# Shaping a minibinder against Aquifex aeolicus aq_1176

A leucine on one of the target's strands lies beneath a cluster of binder side chains, with a loop arginine and an acidic patch nearby. This site belongs to aq_1176, an uncharacterized protein from Aquifex aeolicus, and the binder is a helical design of 64 residues.

Target sequence: MATKAIPKEQWEKYFDNLSKNLPAVEVQLEVVDKEIGDQVEVEYSPLLGLSYDPKDDVFEIQFRETHDHLIYHPKEIYVEEEDGKITTIEVVDKEGTRYILRIKPAIPLPE

Starting binder: SEEERERIVREKMERLKERYKSANREERREIISEFKNFLLEQFPEGEFEAMREFYQEFRRAIRQ

Predicted complex (target, then binder):
Amino acid sequence: MATKAIPKEQWEKYFDNLSKNLPAVEVQLEVVDKEIGDQVEVEYSPLLGLSYDPKDDVFEIQFRETHDHLIYHPKEIYVEEEDGKITTIEVVDKEGTRYILRIKPAIPLPE
Amino acid sequence: SEEERERIVREKMERLKERYKSANREERREIISEFKNFLLEQFPEGEFEAMREFYQEFRRAIRQ
Repeated sequence: MATKAIPKEQWEKYFDNLSKNLPAVEVQLEVVDKEIGDQVEVEYSPLLGLSYDPKDDVFEIQFRETHDHLIYHPKEIYVEEEDGKITTIEVVDKEGTRYILRIKPAIPLPE
Repeated sequence: SEEERERIVREKMERLKERYKSANREERREIISEFKNFLLEQFPEGEFEAMREFYQEFRRAIRQ
């Protein structure tokens, strides 16, 4: 297992490329906040895509069957890899809230 | 037919893209939700990839 930080200047292209070739996967969204605690906000649900909009400074988690989840002012994004495939994506916003996206099954790295 | 469905989806997409240009923030959120709901009606669960492609195309287009 390896964890890589994705540089902010690469986020838009990285997630567009990831989403362009995204297989059928489900994502669990867990949110860890100092004040509210640890909650699973979305149980494993079909993922439509992931994107970063630099104009609005927002990371979007696009679900098929429930509302899209918007993370404003993301500061850091980490990708966890296992056997050359992505298993987990962690987004940390400027308030320090951690958004943990667990992906099932693991997906190929973007080209 | 699948060809007719594609035309209907693309027509809806173009109309919503035009509305989005002049929309305020609240209206923009409503337009995005409207398109996703429309796609859910057009594409059964077994056609997930097609739905995803149209949704992502729309989101990229309005981001510009």

All structures and binding outcomes here are computed, not measured.

At the start, the binder's third helix lays F48, M51, R52 and Y55 against that leucine, target L48. Further along, binder R59 pairs with target E60 and D68, and binder R63 with target E12 and D16. Each candidate is compared with its parent, the best design so far.

## E45Q + R52K

Would dropping E45Q + R52K from the panel mean missing a better binder? Yes, it is predicted to bind better, and it becomes the parent.

In the loop before helix 3, binder Q45 still rests on target R64 but no longer puts a negative charge beside target E65. Binder K52 keeps hydrogen bonds to the backbone of target S19 and L22 and adds K20. Relief of repulsion is a plausible cause, though neither change is tested alone.

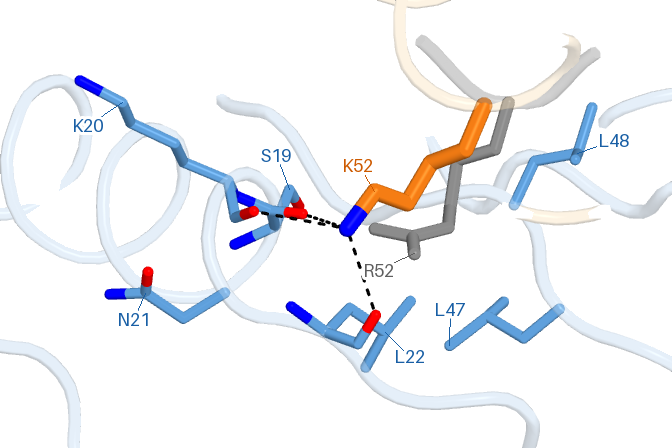
R52K is shown with the old side chain gray, the new one orange, and target residues including S19, K20, L22 and L48 blue. The close-ups each come from a single predicted structure, whose polar contacts are dashed; a bond that most other predictions lack is treated as absent in the text.

## Y55V + R59K + R63Y

Does Y55V + R59K + R63Y improve complementarity with the target? No, predicted binding is far worse.

In the parent, binder Y55 covers target L48 and Q62 and hydrogen-bonds to D68, while both binder arginines form salt bridges. Losing the Y55 ring and the R63 charge may undermine helix 3, but the candidate cannot be placed reliably, so its contacts are unknown.

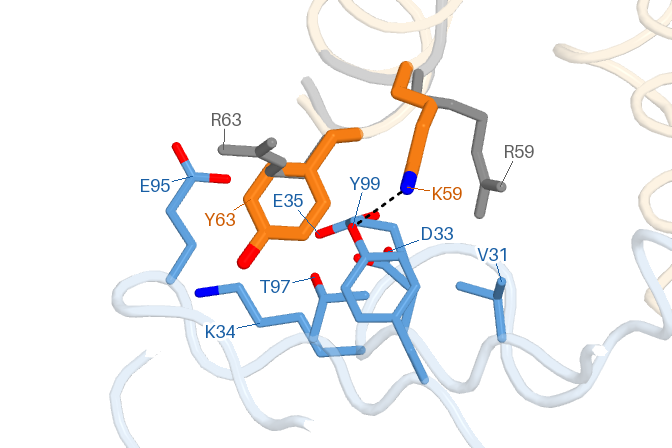
R63Y and R59K appear near target D33, K34, E35 and E95, with the old binder laid onto the new pose.

## F48I + K52R + I62V

What binding outcome is expected for F48I + K52R + I62V? It is likely comparable to the parent, which stays.

Binder I48 trades target P23 for P46 and R64, binder R52 keeps the lysine's backbone partners, and position 62 makes no lasting contact. Binder Q56 shifts its hydrogen bonding from the target backbone to target Q62. These exchanges may simply balance.

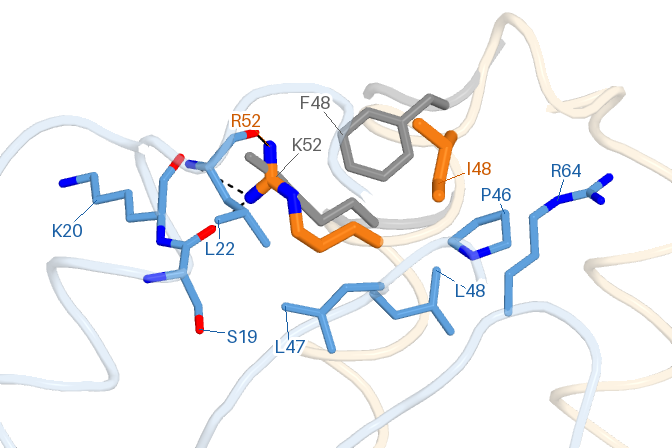
K52R and F48I are shown with target S19, L22, P46, L48 and R64.

## Q45A + M51F

Is Q45A + M51F a gain-of-affinity pair? No, predicted affinity falls.

Binder A45 hardly reaches target R64, while binder F51 meets target L48 and R64 just as methionine does. Binder K52 also loses its bond to the backbone of target L22. The larger ring apparently fails to repay these losses.

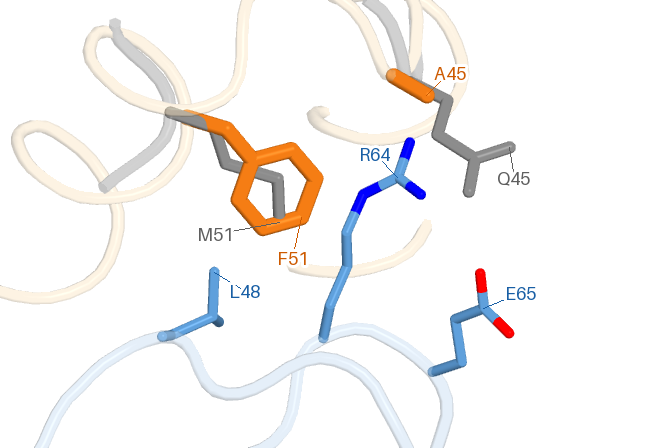
M51F and Q45A are shown with target L48, R64 and E65.

## Q45L + F48I + Q56M

Would discarding Q45L + F48I + Q56M cost us a better binder? Yes, modelled binding improves, and all three changes carry forward.

Binder L45 and I48 both settle against target P46 and R64. Binder M56 gives up glutamine's backbone hydrogen bonds to lie across target L48, G49 and Q62. Together they suggest that this surface, including the arginine's hydrocarbon stem, suits nonpolar side chains.

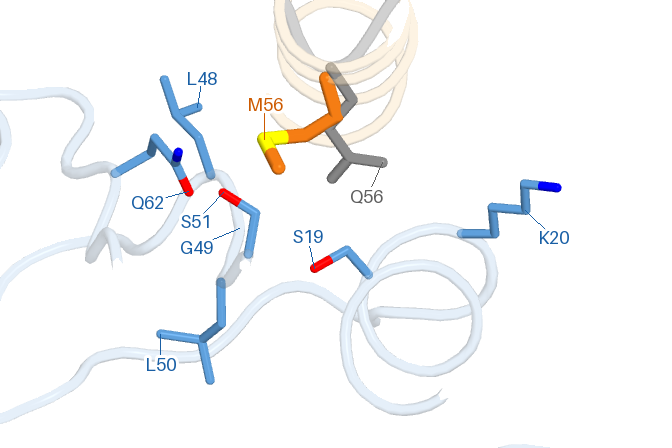
Q56M is shown with target S19, L48, G49 and Q62.

## K52N + R60A

Does K52N + R60A make a better match to the target? No, computed binding worsens sharply.

The parent's K52 reaches target L22 and L48, and its R60 lies against target D16 and K20. Both replacements are shorter, but with no dependable pose the cause remains open.

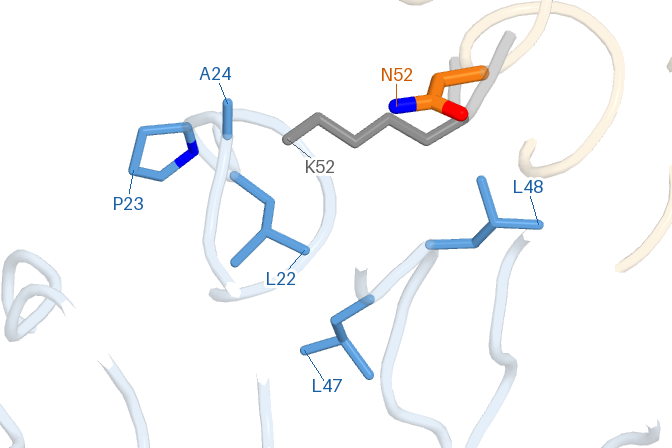
K52N is shown with target L22, P23 and L48.

## N24S + K52R + R59V

How should N24S + K52R + R59V compare with the parent? Binding is expected to be similar, so nothing carries forward.

Binder R52 extends its hydrogen bonding to the backbone of target P23, L47 and L48. Binder V59 forfeits the salt bridges to target E60 and D68, although binder R63 picks up the former. Binder loop position 24 stays out of contact. Gains may offset losses.

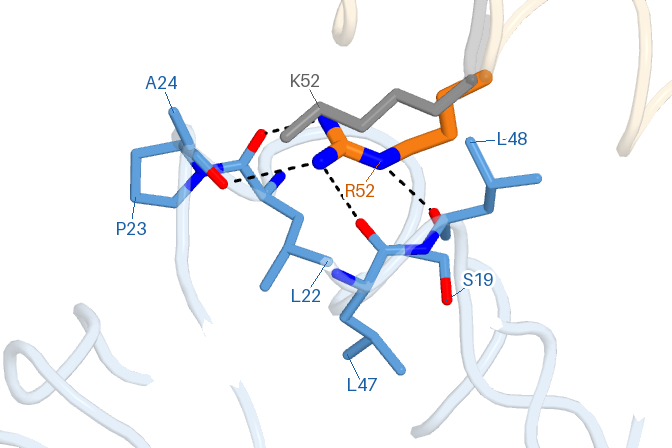
K52R is shown with target L22, P23, L47 and L48.

## F43Y + Y55N

Does F43Y + Y55N raise affinity? No, predicted affinity drops steeply.

Binder Y43 loses the loop's backbone hydrogen bond to target R64. Binder N55 still touches target L48 and bonds to Q62, but no longer reaches D68. Binder contacts with target P46 also disappear, suggesting a wider loosening that either change could cause.

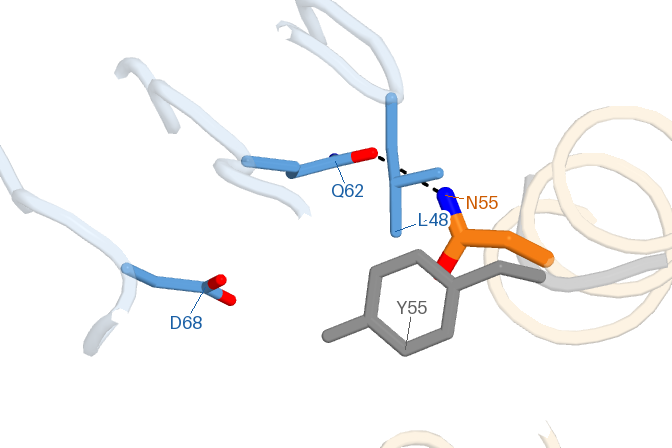
Y55N is shown with target L48, Q62 and D68.

## E2D + K52R

Would leaving out E2D + K52R mean overlooking a better binder? No, it is predicted to bind about the same.

Binder position 2, in helix 1, makes no steady contact. Binder R52 again adds hydrogen bonds to the target backbone, while binder M56 slips off target L48. Extra hydrogen bonds need not bring a net gain.

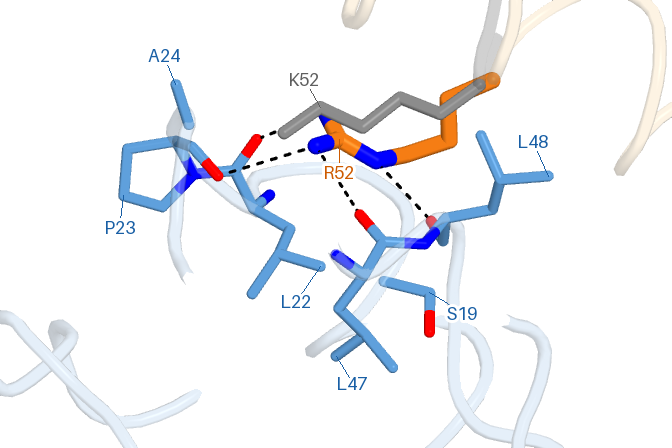
K52R appears beside target L22, P23, L47 and L48.

## P44D + R60D

Does P44D + R60D improve the fit at the interface? No, modelled binding is much worse.

No trustworthy pose emerges, so explanations are tentative. Binder D60 may repel target D16, which the parent's arginine touches. Binder P44 only grazes target R64, but its rigid ring may help shape the loop.

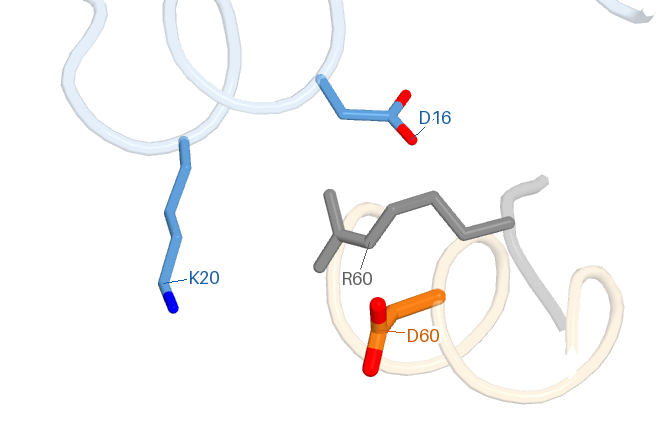
R60D is shown with target D16 and K20.

## V9S + I32K + K52R

What outcome should we expect from V9S + I32K + K52R? Predicted binding improves, making this the new parent.

Binder R52 bonds to the backbone of target L22, P23, L47 and L48, as suits a side chain rich in hydrogen-bond donors. Yet it does the same in candidates with no gain, and neither binder S9 in helix 1 nor K32 in helix 2 holds a steady contact. The contacts do not fully explain this result.

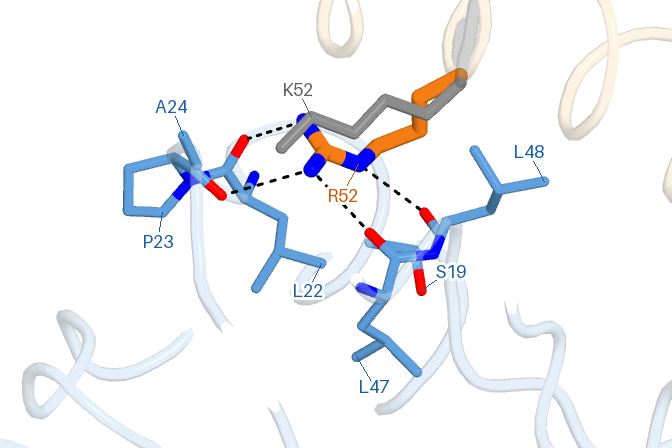
K52R is drawn among target S19, L22, P23, L47 and L48.

## E3A + F54Y

Is E3A + F54Y a gain in affinity? No, computed affinity is essentially unchanged, and the parent stays.

Neither binder position engages the target before or after, which fits the neutral result.

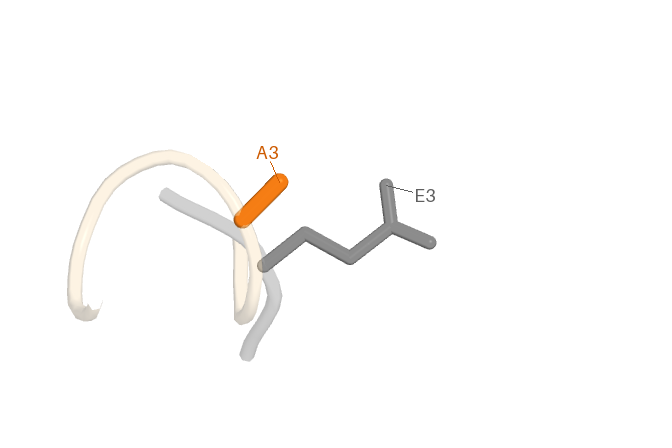
E3A is shown with no target residue close enough to draw.

## K36N + M56L + R59A

Would setting aside K36N + M56L + R59A lose us a better binder? No, drop it, as predicted binding declines greatly.

From helix 2, the parent's K36 bonds to the backbone of target F63 and T66 and pairs with D68. The shorter, neutral N36 bonds to target Q62 instead. Binder L56 moves to target S19, binder A59 loses the salt bridges, and the whole pose shifts, perhaps for want of the lysine anchor.

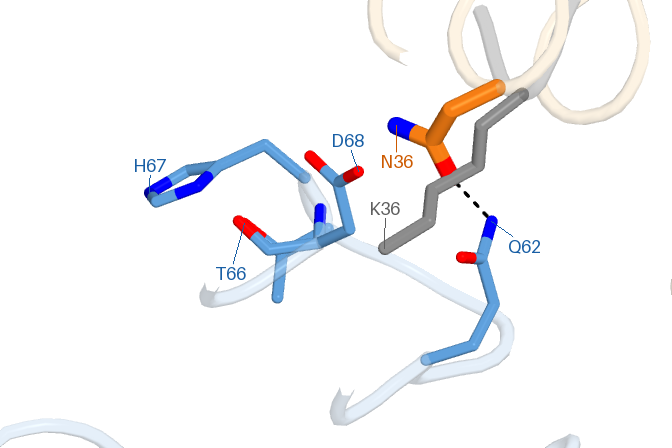
K36N appears with target Q62, T66, H67 and D68, with the old binder laid onto the new pose.

## K36H + R52F + Y55T

Does K36H + R52F + Y55T complement the target better? No, binding is predicted to be far weaker.

Binder H36 keeps the backbone bonds but loses the salt bridge to target D68, and binder T55 loses its hydrogen bond to that same aspartate. The ring of binder F52 cannot donate hydrogen bonds. The pose shifts, plausibly from these combined polar losses.

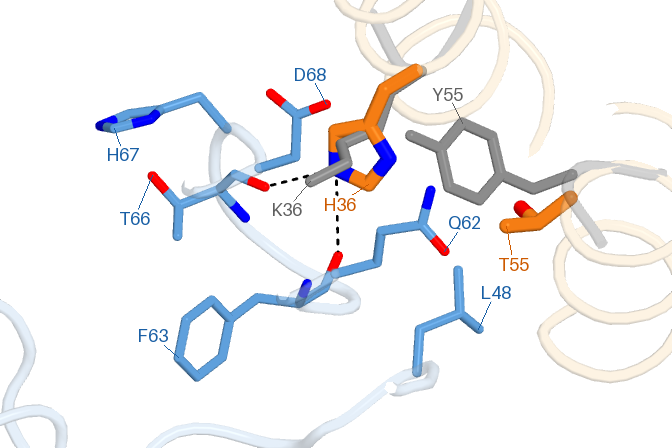
K36H and Y55T appear with target L48, Q62, H67 and D68, with the old binder laid onto the new pose.

## L45A + M51F + R60A

How is L45A + M51F + R60A expected to fare? Predicted binding is severely impaired relative to the parent.

Binder A45 and I48 lose target P46, binder F51 finds no new partner, and binder A60 leaves target D16. Alanine at 45 with phenylalanine at 51 again accompanies a loss, though their effects cannot be separated.

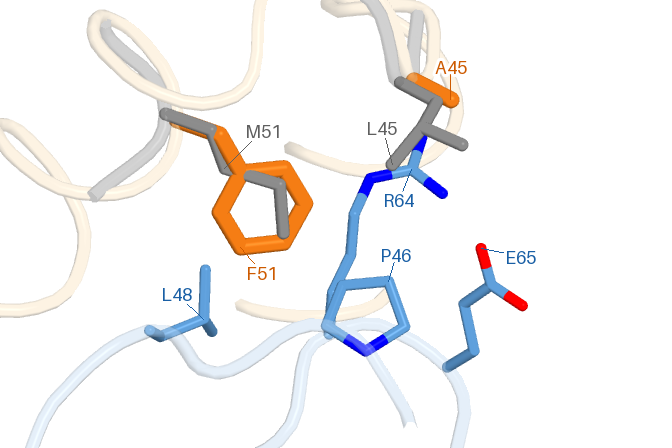
M51F and L45A are shown with target P46, L48 and R64.

## E49D + M56Q + R59K

Does E49D + M56Q + R59K gain affinity? No, modelled affinity is greatly reduced.

Binder Q56 swaps packing on target G49 and Q62 for a hydrogen bond to the latter. Binder K59 retains the salt bridges, and binder D49 remains peripheral. Lost nonpolar contact may contribute, but the size of the drop is not obvious from the contacts.

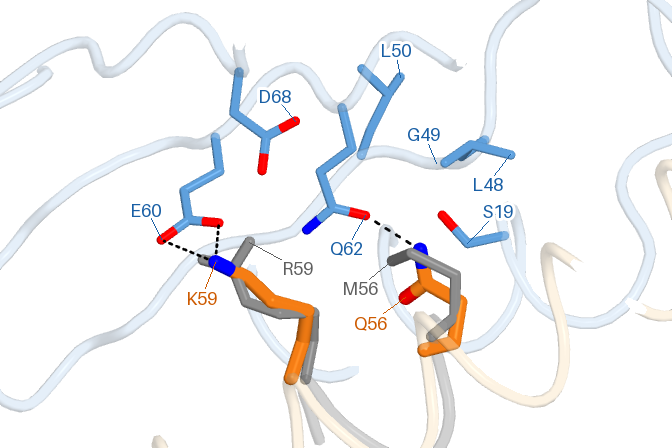
M56Q and R59K are shown with target G49, E60, Q62 and D68.

## L45S + R52V + R59S

Would cutting L45S + R52V + R59S from the panel sacrifice a better binder? No, it is expected to bind about as well as the parent.

Binder S45 only brushes target R64, binder V52 loses the backbone bonds, and binder S59 trades salt bridges for a hydrogen bond to target Q62. A new salt bridge from binder K32 to target E60 may compensate, though such tolerance is hard to explain.

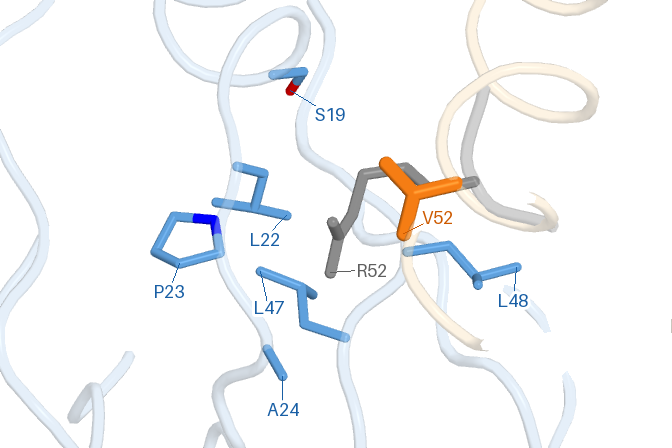
R52V is shown with target L22, P23, L47 and L48.

## R59V + R60A

Does R59V + R60A improve complementarity at the interface? Yes, predicted binding improves, and both changes are kept.

Binder V59 releases target E60 and D68, and binder A60 leaves target D16, while binder K32 now pairs with target E60. Less crowding of positive charges may let the lysine take over. Each change also occurs in candidates that do not improve, so context seems to matter.

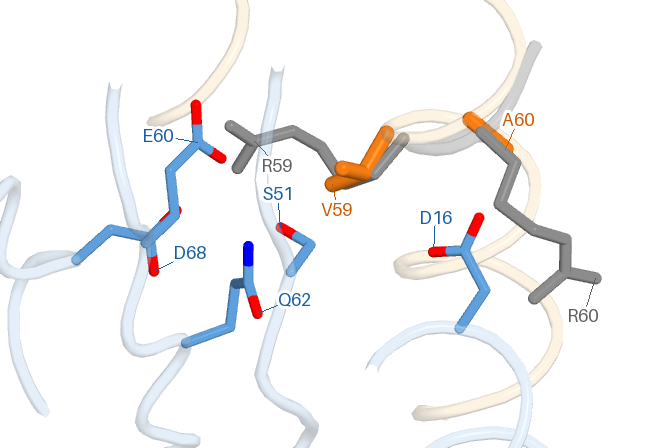
R59V and R60A are shown with target D16, S51, E60, Q62 and D68.

## What the target wants

That candidate is the best overall, predicted to bind far better than the start, with a confidently modelled interface. It carries V9S + I32K + E45L + F48I + Q56M + R59V + R60A, and position 52 is back to arginine.

Final binder: SEEERERISREKMERLKERYKSANREERREIKSEFKNFLLEQFPLGEIEAMREFYMEFVAAIRQ

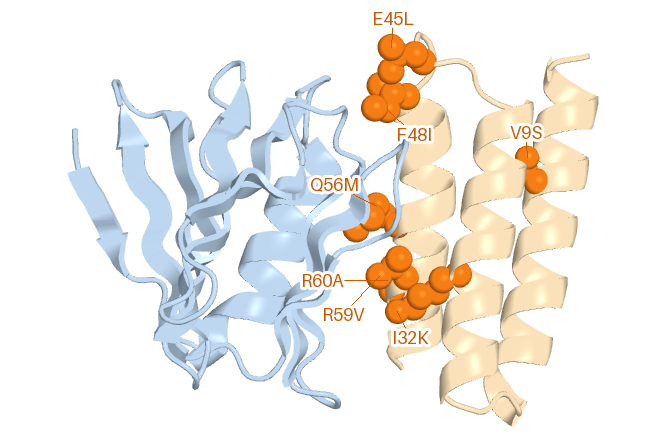
The final complex shows the target in pale blue and the binder in pale orange, with side chains that differ from the start as orange spheres.

The predictions favor nonpolar cover over target P46, L48, G49 and R64, supplied by binder L40, L45, I48, M51 and M56. They also favor keeping binder K36 and Y55, a long cation and an aromatic hydrogen-bond donor that converge on target D68. Every candidate altering either fares far worse, though always alongside other changes.

Around this core, the favored design pairs binder K32 with target E60 and binder R63 with target E12 and D16. Arginine or lysine at binder position 52 suits the exposed target backbone, although valine is tolerated in one combination. With K32 present, binder positions 59 and 60 can be small and uncharged.

The predictions argue against alanine at binder position 45 combined with phenylalanine at 51, against aspartates at 44 and 60 together, and, more tentatively, against a polar residue at 56 or an acid beside target E65.